# Editing a minibinder against a DUF937 domain-containing protein

The target is a bacterial DUF937 domain-containing protein.

Target sequence: MQQYTGAAAAPAQSNVQDDFDQVAQSAPPSELADGLAAAFRSDKTPDFGQMAAQLFSNSSGQERAGILNTLINVAGPMILSQVLSRRTGPNAGGGLSSLIDMLTSGQQTRITPEQAEQIPAEAVQEIAAQAEKKDPSVIDQVSNFYAEHPTLVKTLGAAALSIALSKIAQRQQGS

Starting minibinder, 68 residues: SSSSELKEALREAYEELKELLETVEDPEKAAKIRSTINLVRLALESDADEETLSILIIFAHFVISVFS

The predicted pose of the binder on its target:
Amino acid sequence: MQQYTGAAAAPAQSNVQDDFDQVAQSAPPSELADGLAAAFRSDKTPDFGQMAAQLFSNSSGQERAGILNTLINVAGPMILSQVLSRRTGPNAGGGLSSLIDMLTSGQQTRITPEQAEQIPAEAVQEIAAQAEKKDPSVIDQVSNFYAEHPTLVKTLGAAALSIALSKIAQRQQGS
Amino acid sequence: SSSSELKEALREAYEELKELLETVEDPEKAAKIRSTINLVRLALESDADEETLSILIIFAHFVISVFS
Repeated sequence: MQQYTGAAAAPAQSNVQDDFDQVAQSAPPSELADGLAAAFRSDKTPDFGQMAAQLFSNSSGQERAGILNTLINVAGPMILSQVLSRRTGPNAGGGLSSLIDMLTSGQQTRITPEQAEQIPAEAVQEIAAQAEKKDPSVIDQVSNFYAEHPTLVKTLGAAALSIALSKIAQRQQGS
Repeated sequence: SSSSELKEALREAYEELKELLETVEDPEKAAKIRSTINLVRLALESDADEETLSILIIFAHFVISVFS
């Protein structure tokens, strides 16, 4: 009997996702938020900006807007317009160009879900890093947001699936 | 490279999870830590991309913090 098949590896991955669904649903929100903030602050994890960008990439438009609005509430909406202008240059699409103008002029200070879907993760990385430098408590605000939303569990599920598929591909080529 | 740094960070988190498992008395907590250890080990044995490694590092440290 083959105990090394990809099918045998996959059940362990689904158990982790189920376990974290149960923790996220049953734990007090403050305990989840504190755990995530500790992970963001650890000197053994990637920089907060890098981690925030990764979670942003796996978030819905509403979750993306929530995180961006949390970050620009700390760093200021001008920082977002400056980062977007620099990264997109003259190739900015009409939606992003209009957003940049409204943020710069102060006509808009909050991001909609539709606008958030157009913002590249690299811009989020820069904005998160600047927000952290200005006020490290932004890490707690982002952590509270993710404690209230299923983004972390969804992101873990995607990662677990990617690992399972990679193990199956390696087995098929290596055997 | 940043992929090599991420793998080293994940390996360090793996060792911390194993140390945590030795001290946890609650069987349900131990089972969840063990499941996390298994997933992290599989990622280290595969060609996981930087996004997957970053997510697992965050997740591993979240588990360490919550169950410490």

Every structure and outcome here is a computer prediction, and none was measured.

## Polar contacts and the binder's third helix

Each round edits the template, the best binder so far. Binder E45, on helix 2, forms a salt bridge with target K167. Is predicted binding lower or higher after E45->Q? Neither; it is essentially the same, and the template stays. Glutamine only grazes target K167 and Q170, so the bridge seems dispensable.

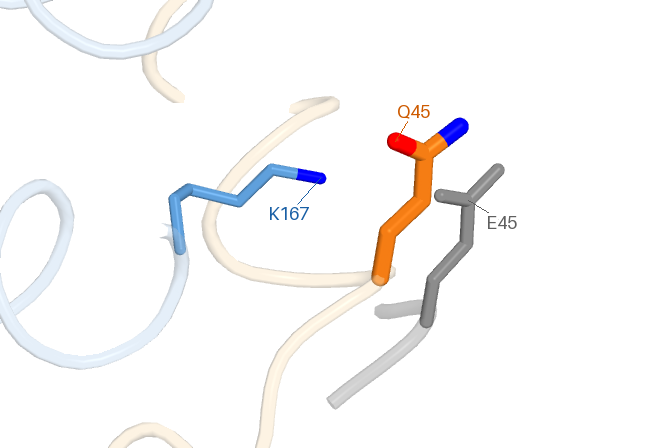
E45->Q beside target K167, with the old side chain gray, the new one orange and target residues blue. Only one of the repeated predictions is pictured each time, with dashes for its possible hydrogen bonds; the text follows the consensus of the predictions, so the two can differ.

On helix 3, binder E51 rests against target Q54 and hydrogen-bonds to N58. How would you characterise the impact of E51->L on the modelled bound state? It is about unaltered, and the edit is left behind. Leucine touches both residues and binder I55 reaches target L156, perhaps offsetting the lost bond.

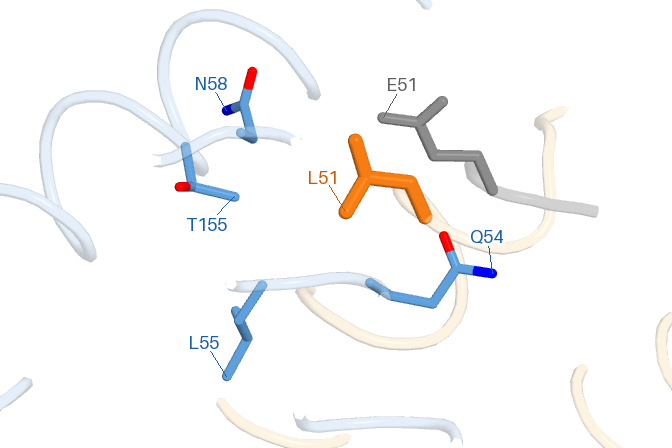
E51->L with target Q54, L55, N58 and T155.

Binder I55 lies against target T155, while binder V66 skims target E31 and G35. Any binding benefit from I55->N/V66->I? None; the pair is a predicted liability. The binder can no longer be placed reliably. Polar asparagine may spoil a hydrophobic contact, though neither edit is tested alone.

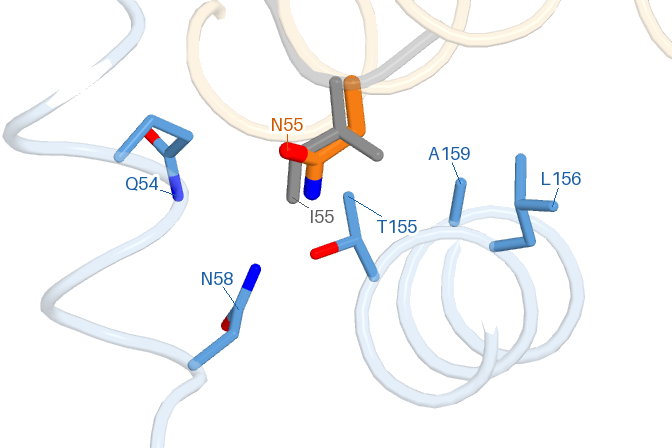
I55->N among target Q54, N58, T155, L156 and A159.

Binder E16, on helix 1, leans on target K44 and pairs with its charge; binder S65 brushes target D34, G35 and A38. Would E16->M/S65->G make a stronger or weaker candidate? Neither; it seems equivalent in the model and is not kept. Methionine still touches K44, and glycine skims G35 and A38. Binder E12 takes over the salt bridge, which may compensate.

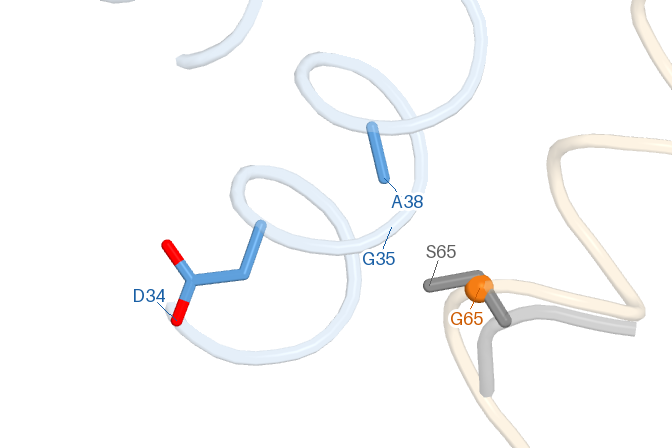
S65->G near target D34, G35 and A38.

## Around the binder's phenylalanines

Binder K32, on helix 2, lightly touches target Q22 and V23, and binder F59 sits against target L156. How would you rate K32->R/F59->T? Very harmful, the prediction says. No dependable pose emerges. Arginine preserves the charge, so trading a large ring for small, polar threonine is the likelier cause.

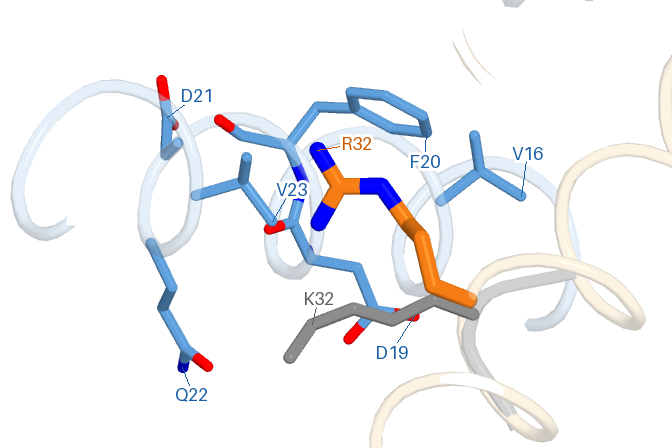
K32->R, with the variant laid onto the earlier pose, near target V16, D19, F20, Q22 and V23.

Neither binder T36 nor V63 touches the target consistently. Is predicted binding lower or higher after T36->Y/V63->Q? Lower. The placement becomes uncertain, which lost contacts cannot explain. Bulky tyrosine or polar glutamine might disturb how the binder's own helices fit together.

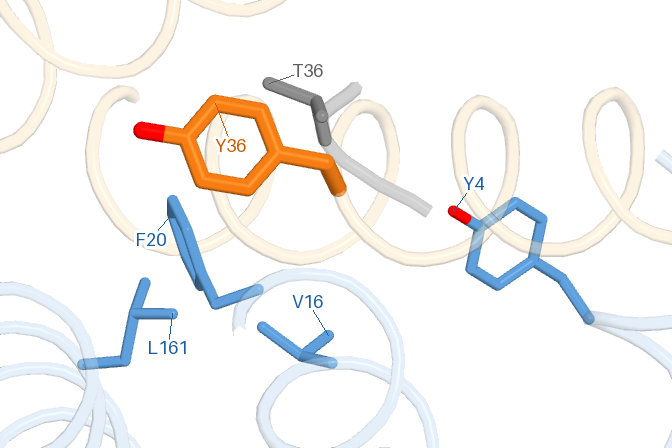
T36->Y with target Y4, V16, F20 and L161.

Binder F67, near the end of helix 3, also lacks a lasting target contact. What does F67->K do to the modelled bound state? It leaves it much as it was, so the template stands. Lysine finds no steady partner either, although binder S68 gains a hydrogen bond to target E31. The ring apparently contributes little in this template.

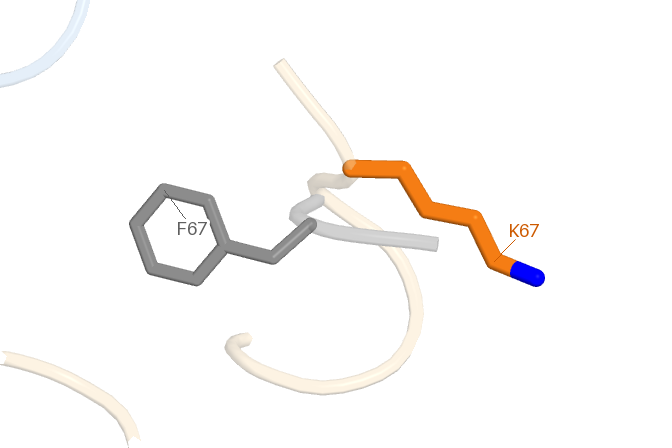
F67->K, with the old binder laid onto the new pose and no target residue close enough to draw.

Binder E45 pairs with target K167, and binder F62 nestles against target L32 and G35. Any benefit from E45->Q/F62->E? None; it is a severe predicted liability, leaving no trustworthy pose. Since E45->Q was neutral alone, suspicion falls on F62->E. Burying a carboxylate against a nonpolar surface costs it its water without supplying a partner.

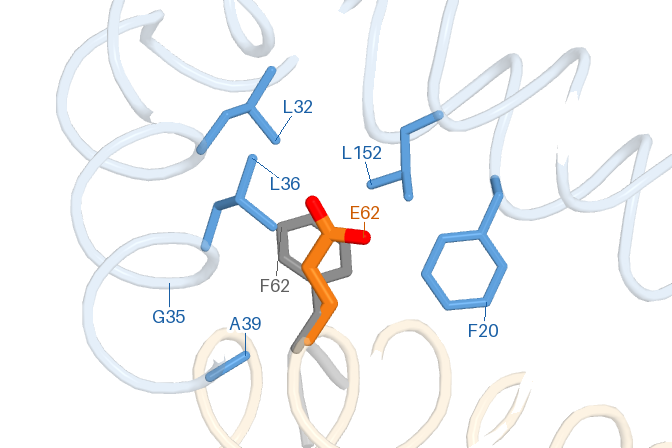
F62->E, with the variant laid onto the earlier pose, among target F20, L32, G35, L36, A39 and L152.

Would F59->A, replacing the binder ring that meets target L156, make a stronger or weaker candidate? Weaker, the model suggests. The binder again has no clear placement. Alanine is nonpolar but small, so this result and the threonine variant together imply that the site needs hydrophobic bulk.

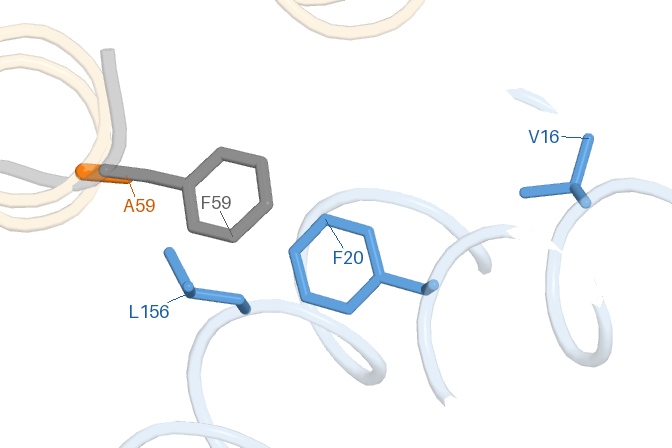
F59->A facing target V16, F20 and L156.

## Along the target's K44 loop

Binder E16 bridges to target K44, and binder S54 touches target Q54. How would you rate E16->K/S54->R? Harmful, most likely, by prediction. The pose becomes unreliable. Lysine could repel K44, or long arginine could crowd the helix contact; this round cannot separate them.

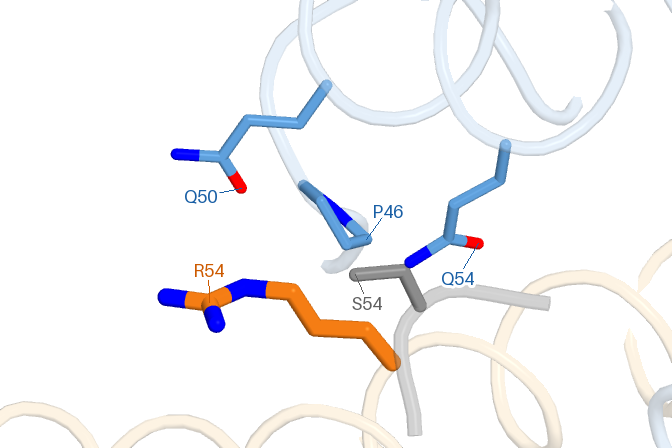
S54->R near target P46, Q50 and Q54.

Is predicted binding lower or higher after E16->D, which shortens the binder's acidic partner for target K44? Neither; it is about the same, and glutamate stays. Aspartate keeps the salt bridge but loses the snug side-chain contact, which apparently matters little.

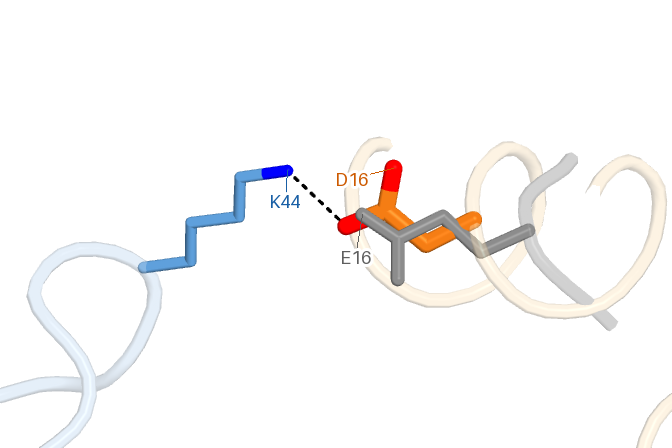
E16->D beside target K44.

Binder A9, on helix 1, only just reaches target K44. How does A9->M affect the modelled bound state? It is stabilised, and this variant becomes the template. Methionine lies across target T45 and P46. Its long, flexible side chain probably covers nonpolar loop surface that alanine cannot reach.

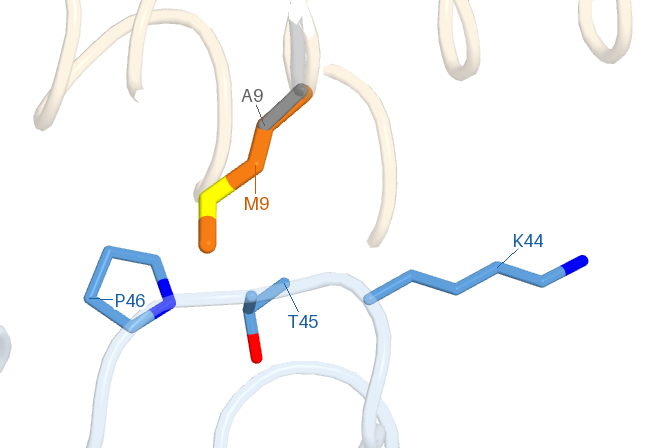
A9->M with target K44, T45 and P46.

## Around target V23, M51 and A39

In this template, binder K32 rests against target Q22 and V23. Any benefit from K32->N? None; it is a predicted liability and is dropped. Asparagine retains only the V23 contact. Lysine's long hydrocarbon stem may suit that valine better than a short, polar amide does.

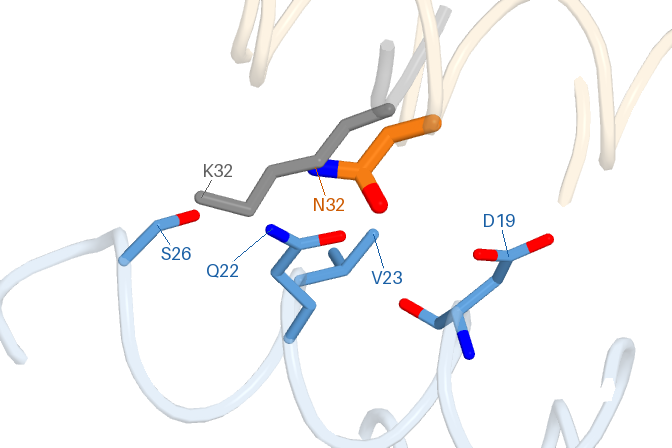
K32->N near target D19, Q22, V23 and S26.

Binder S54, on helix 3, touches target Q54. Would S54->T make a stronger or weaker candidate? Much stronger, it seems from the model, and it becomes the template. Threonine meets target M51 as well as Q54, and binder I58 gains target L55, while binder E16 loosens against target K44. The added methyl plausibly fills a small gap and tightens the neighbouring fit.

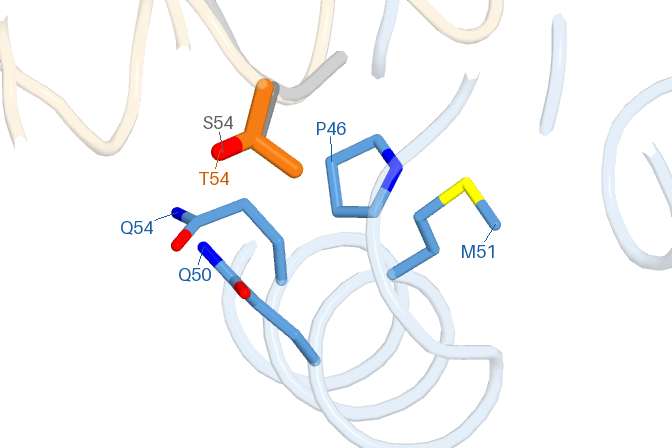
S54->T among target P46, Q50, M51 and Q54.

Binder K32 now merely brushes target Q22 and V23, as binder V66 does target E31 and G35. How would you rate K32->I/V66->I? Beneficial, most likely, in the prediction; both edits are carried forward. I32 settles against target V23, I66 skims target V23, E31 and G35, and binder L56 gains target A159. Isoleucine against valine is a sensible hydrophobic match, but the credit belongs to the pair.

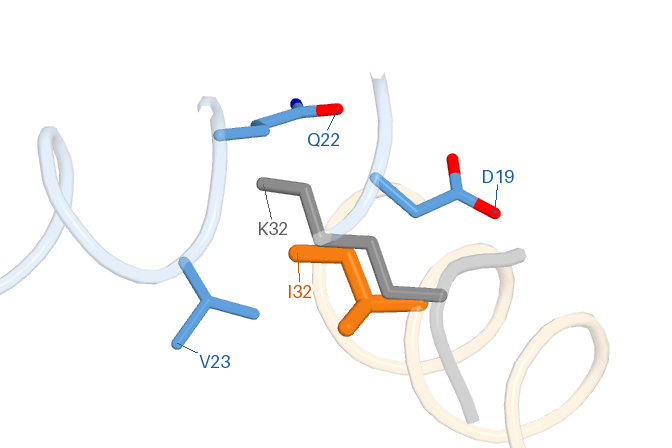
K32->I beside target D19, Q22 and V23.

Binder E16 still bridges to target K44, and binder I58 contacts target M51 and L55. Is predicted binding lower or higher after E16->S/I58->F? Higher, and both edits enter the template. Serine has no steady target partner, while phenylalanine keeps M51 and L55 and adds target L36, A39 and F40. Elsewhere, binder L6 meets target P46, binder S35 meets target V16, and binder D47 makes a backbone hydrogen bond with target S166. A better-filled hydrophobic pocket is the likely explanation, although neither edit is isolated.

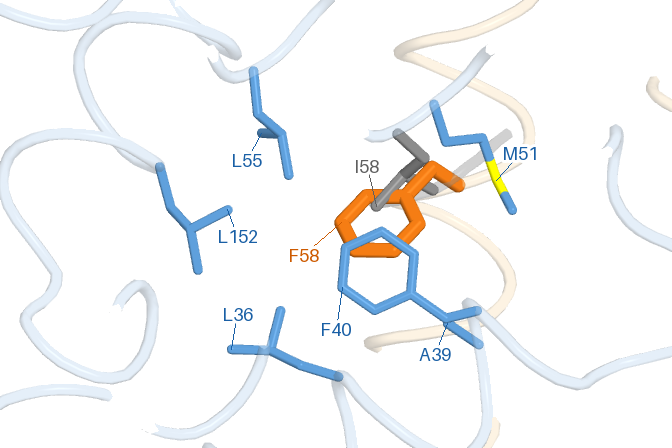
I58->F among target L36, A39, F40, M51, L55 and L152.

Binder H61 fits against target A39, K44 and T45. How would you characterise the impact of H61->K on the modelled bound state? It is sharply destabilised, and the edit is rejected. Lysine touches target A39, S42 and T45 and hydrogen-bonds to the D43 backbone. Binder M9 and E12 engage target K44, while binder L42 loses target K167. The new contacts may fail to make up for replacing a compact ring with a flexible positive charge near K44.

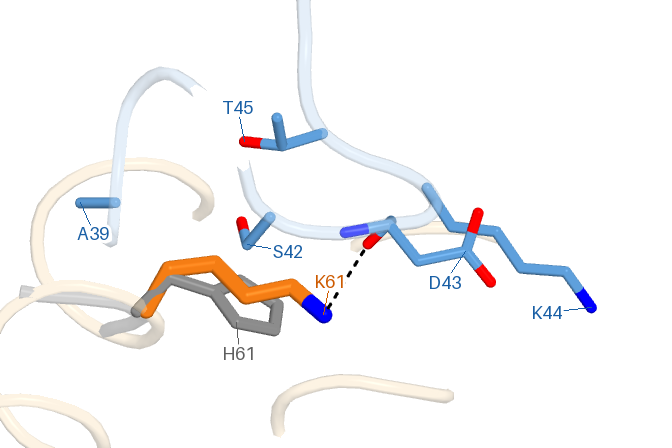
H61->K with target A39, S42, D43, K44 and T45.

## The whole interface

The best design carries A9->M/E16->S/K32->I/S54->T/I58->F/V66->I. It is predicted to bind far better than the starting design, with a confidently modelled interface.

Final sequence: SSSSELKEMLREAYESLKELLETVEDPEKAAIIRSTINLVRLALESDADEETLTILIFFAHFVISIFS

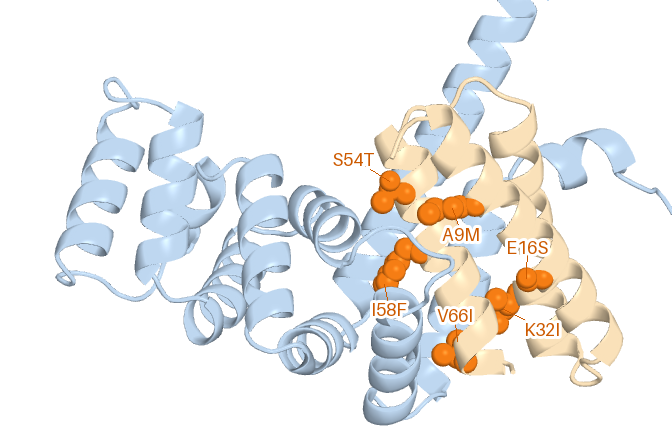
The final complex, with the target pale blue, the binder pale orange and side chains that differ from the start as orange spheres.

The predictions favor a hydrophobic centre on binder helix 3. Binder F58 fills the pocket of target L36, A39, F40, M51 and L55; F59 covers target V16, F20 and L156; and F62 meets target F20, L32, G35 and L36. Beside them, the predictions favor small, branched threonine at binder position 54 and a retained histidine at 61. At the edges, they favor methionine at binder 9 over target T45 and P46, and isoleucine at binder 32 against target V23, tested only together with I66.

The salt bridges from binder E16 and E45 look negotiable. The predictions argue against shrinking binder F59, charging position 62, or placing lysine at 61 or asparagine at 32. Less certainly, they also discourage making binder I55 polar, or the paired changes E16->K/S54->R and T36->Y/V63->Q.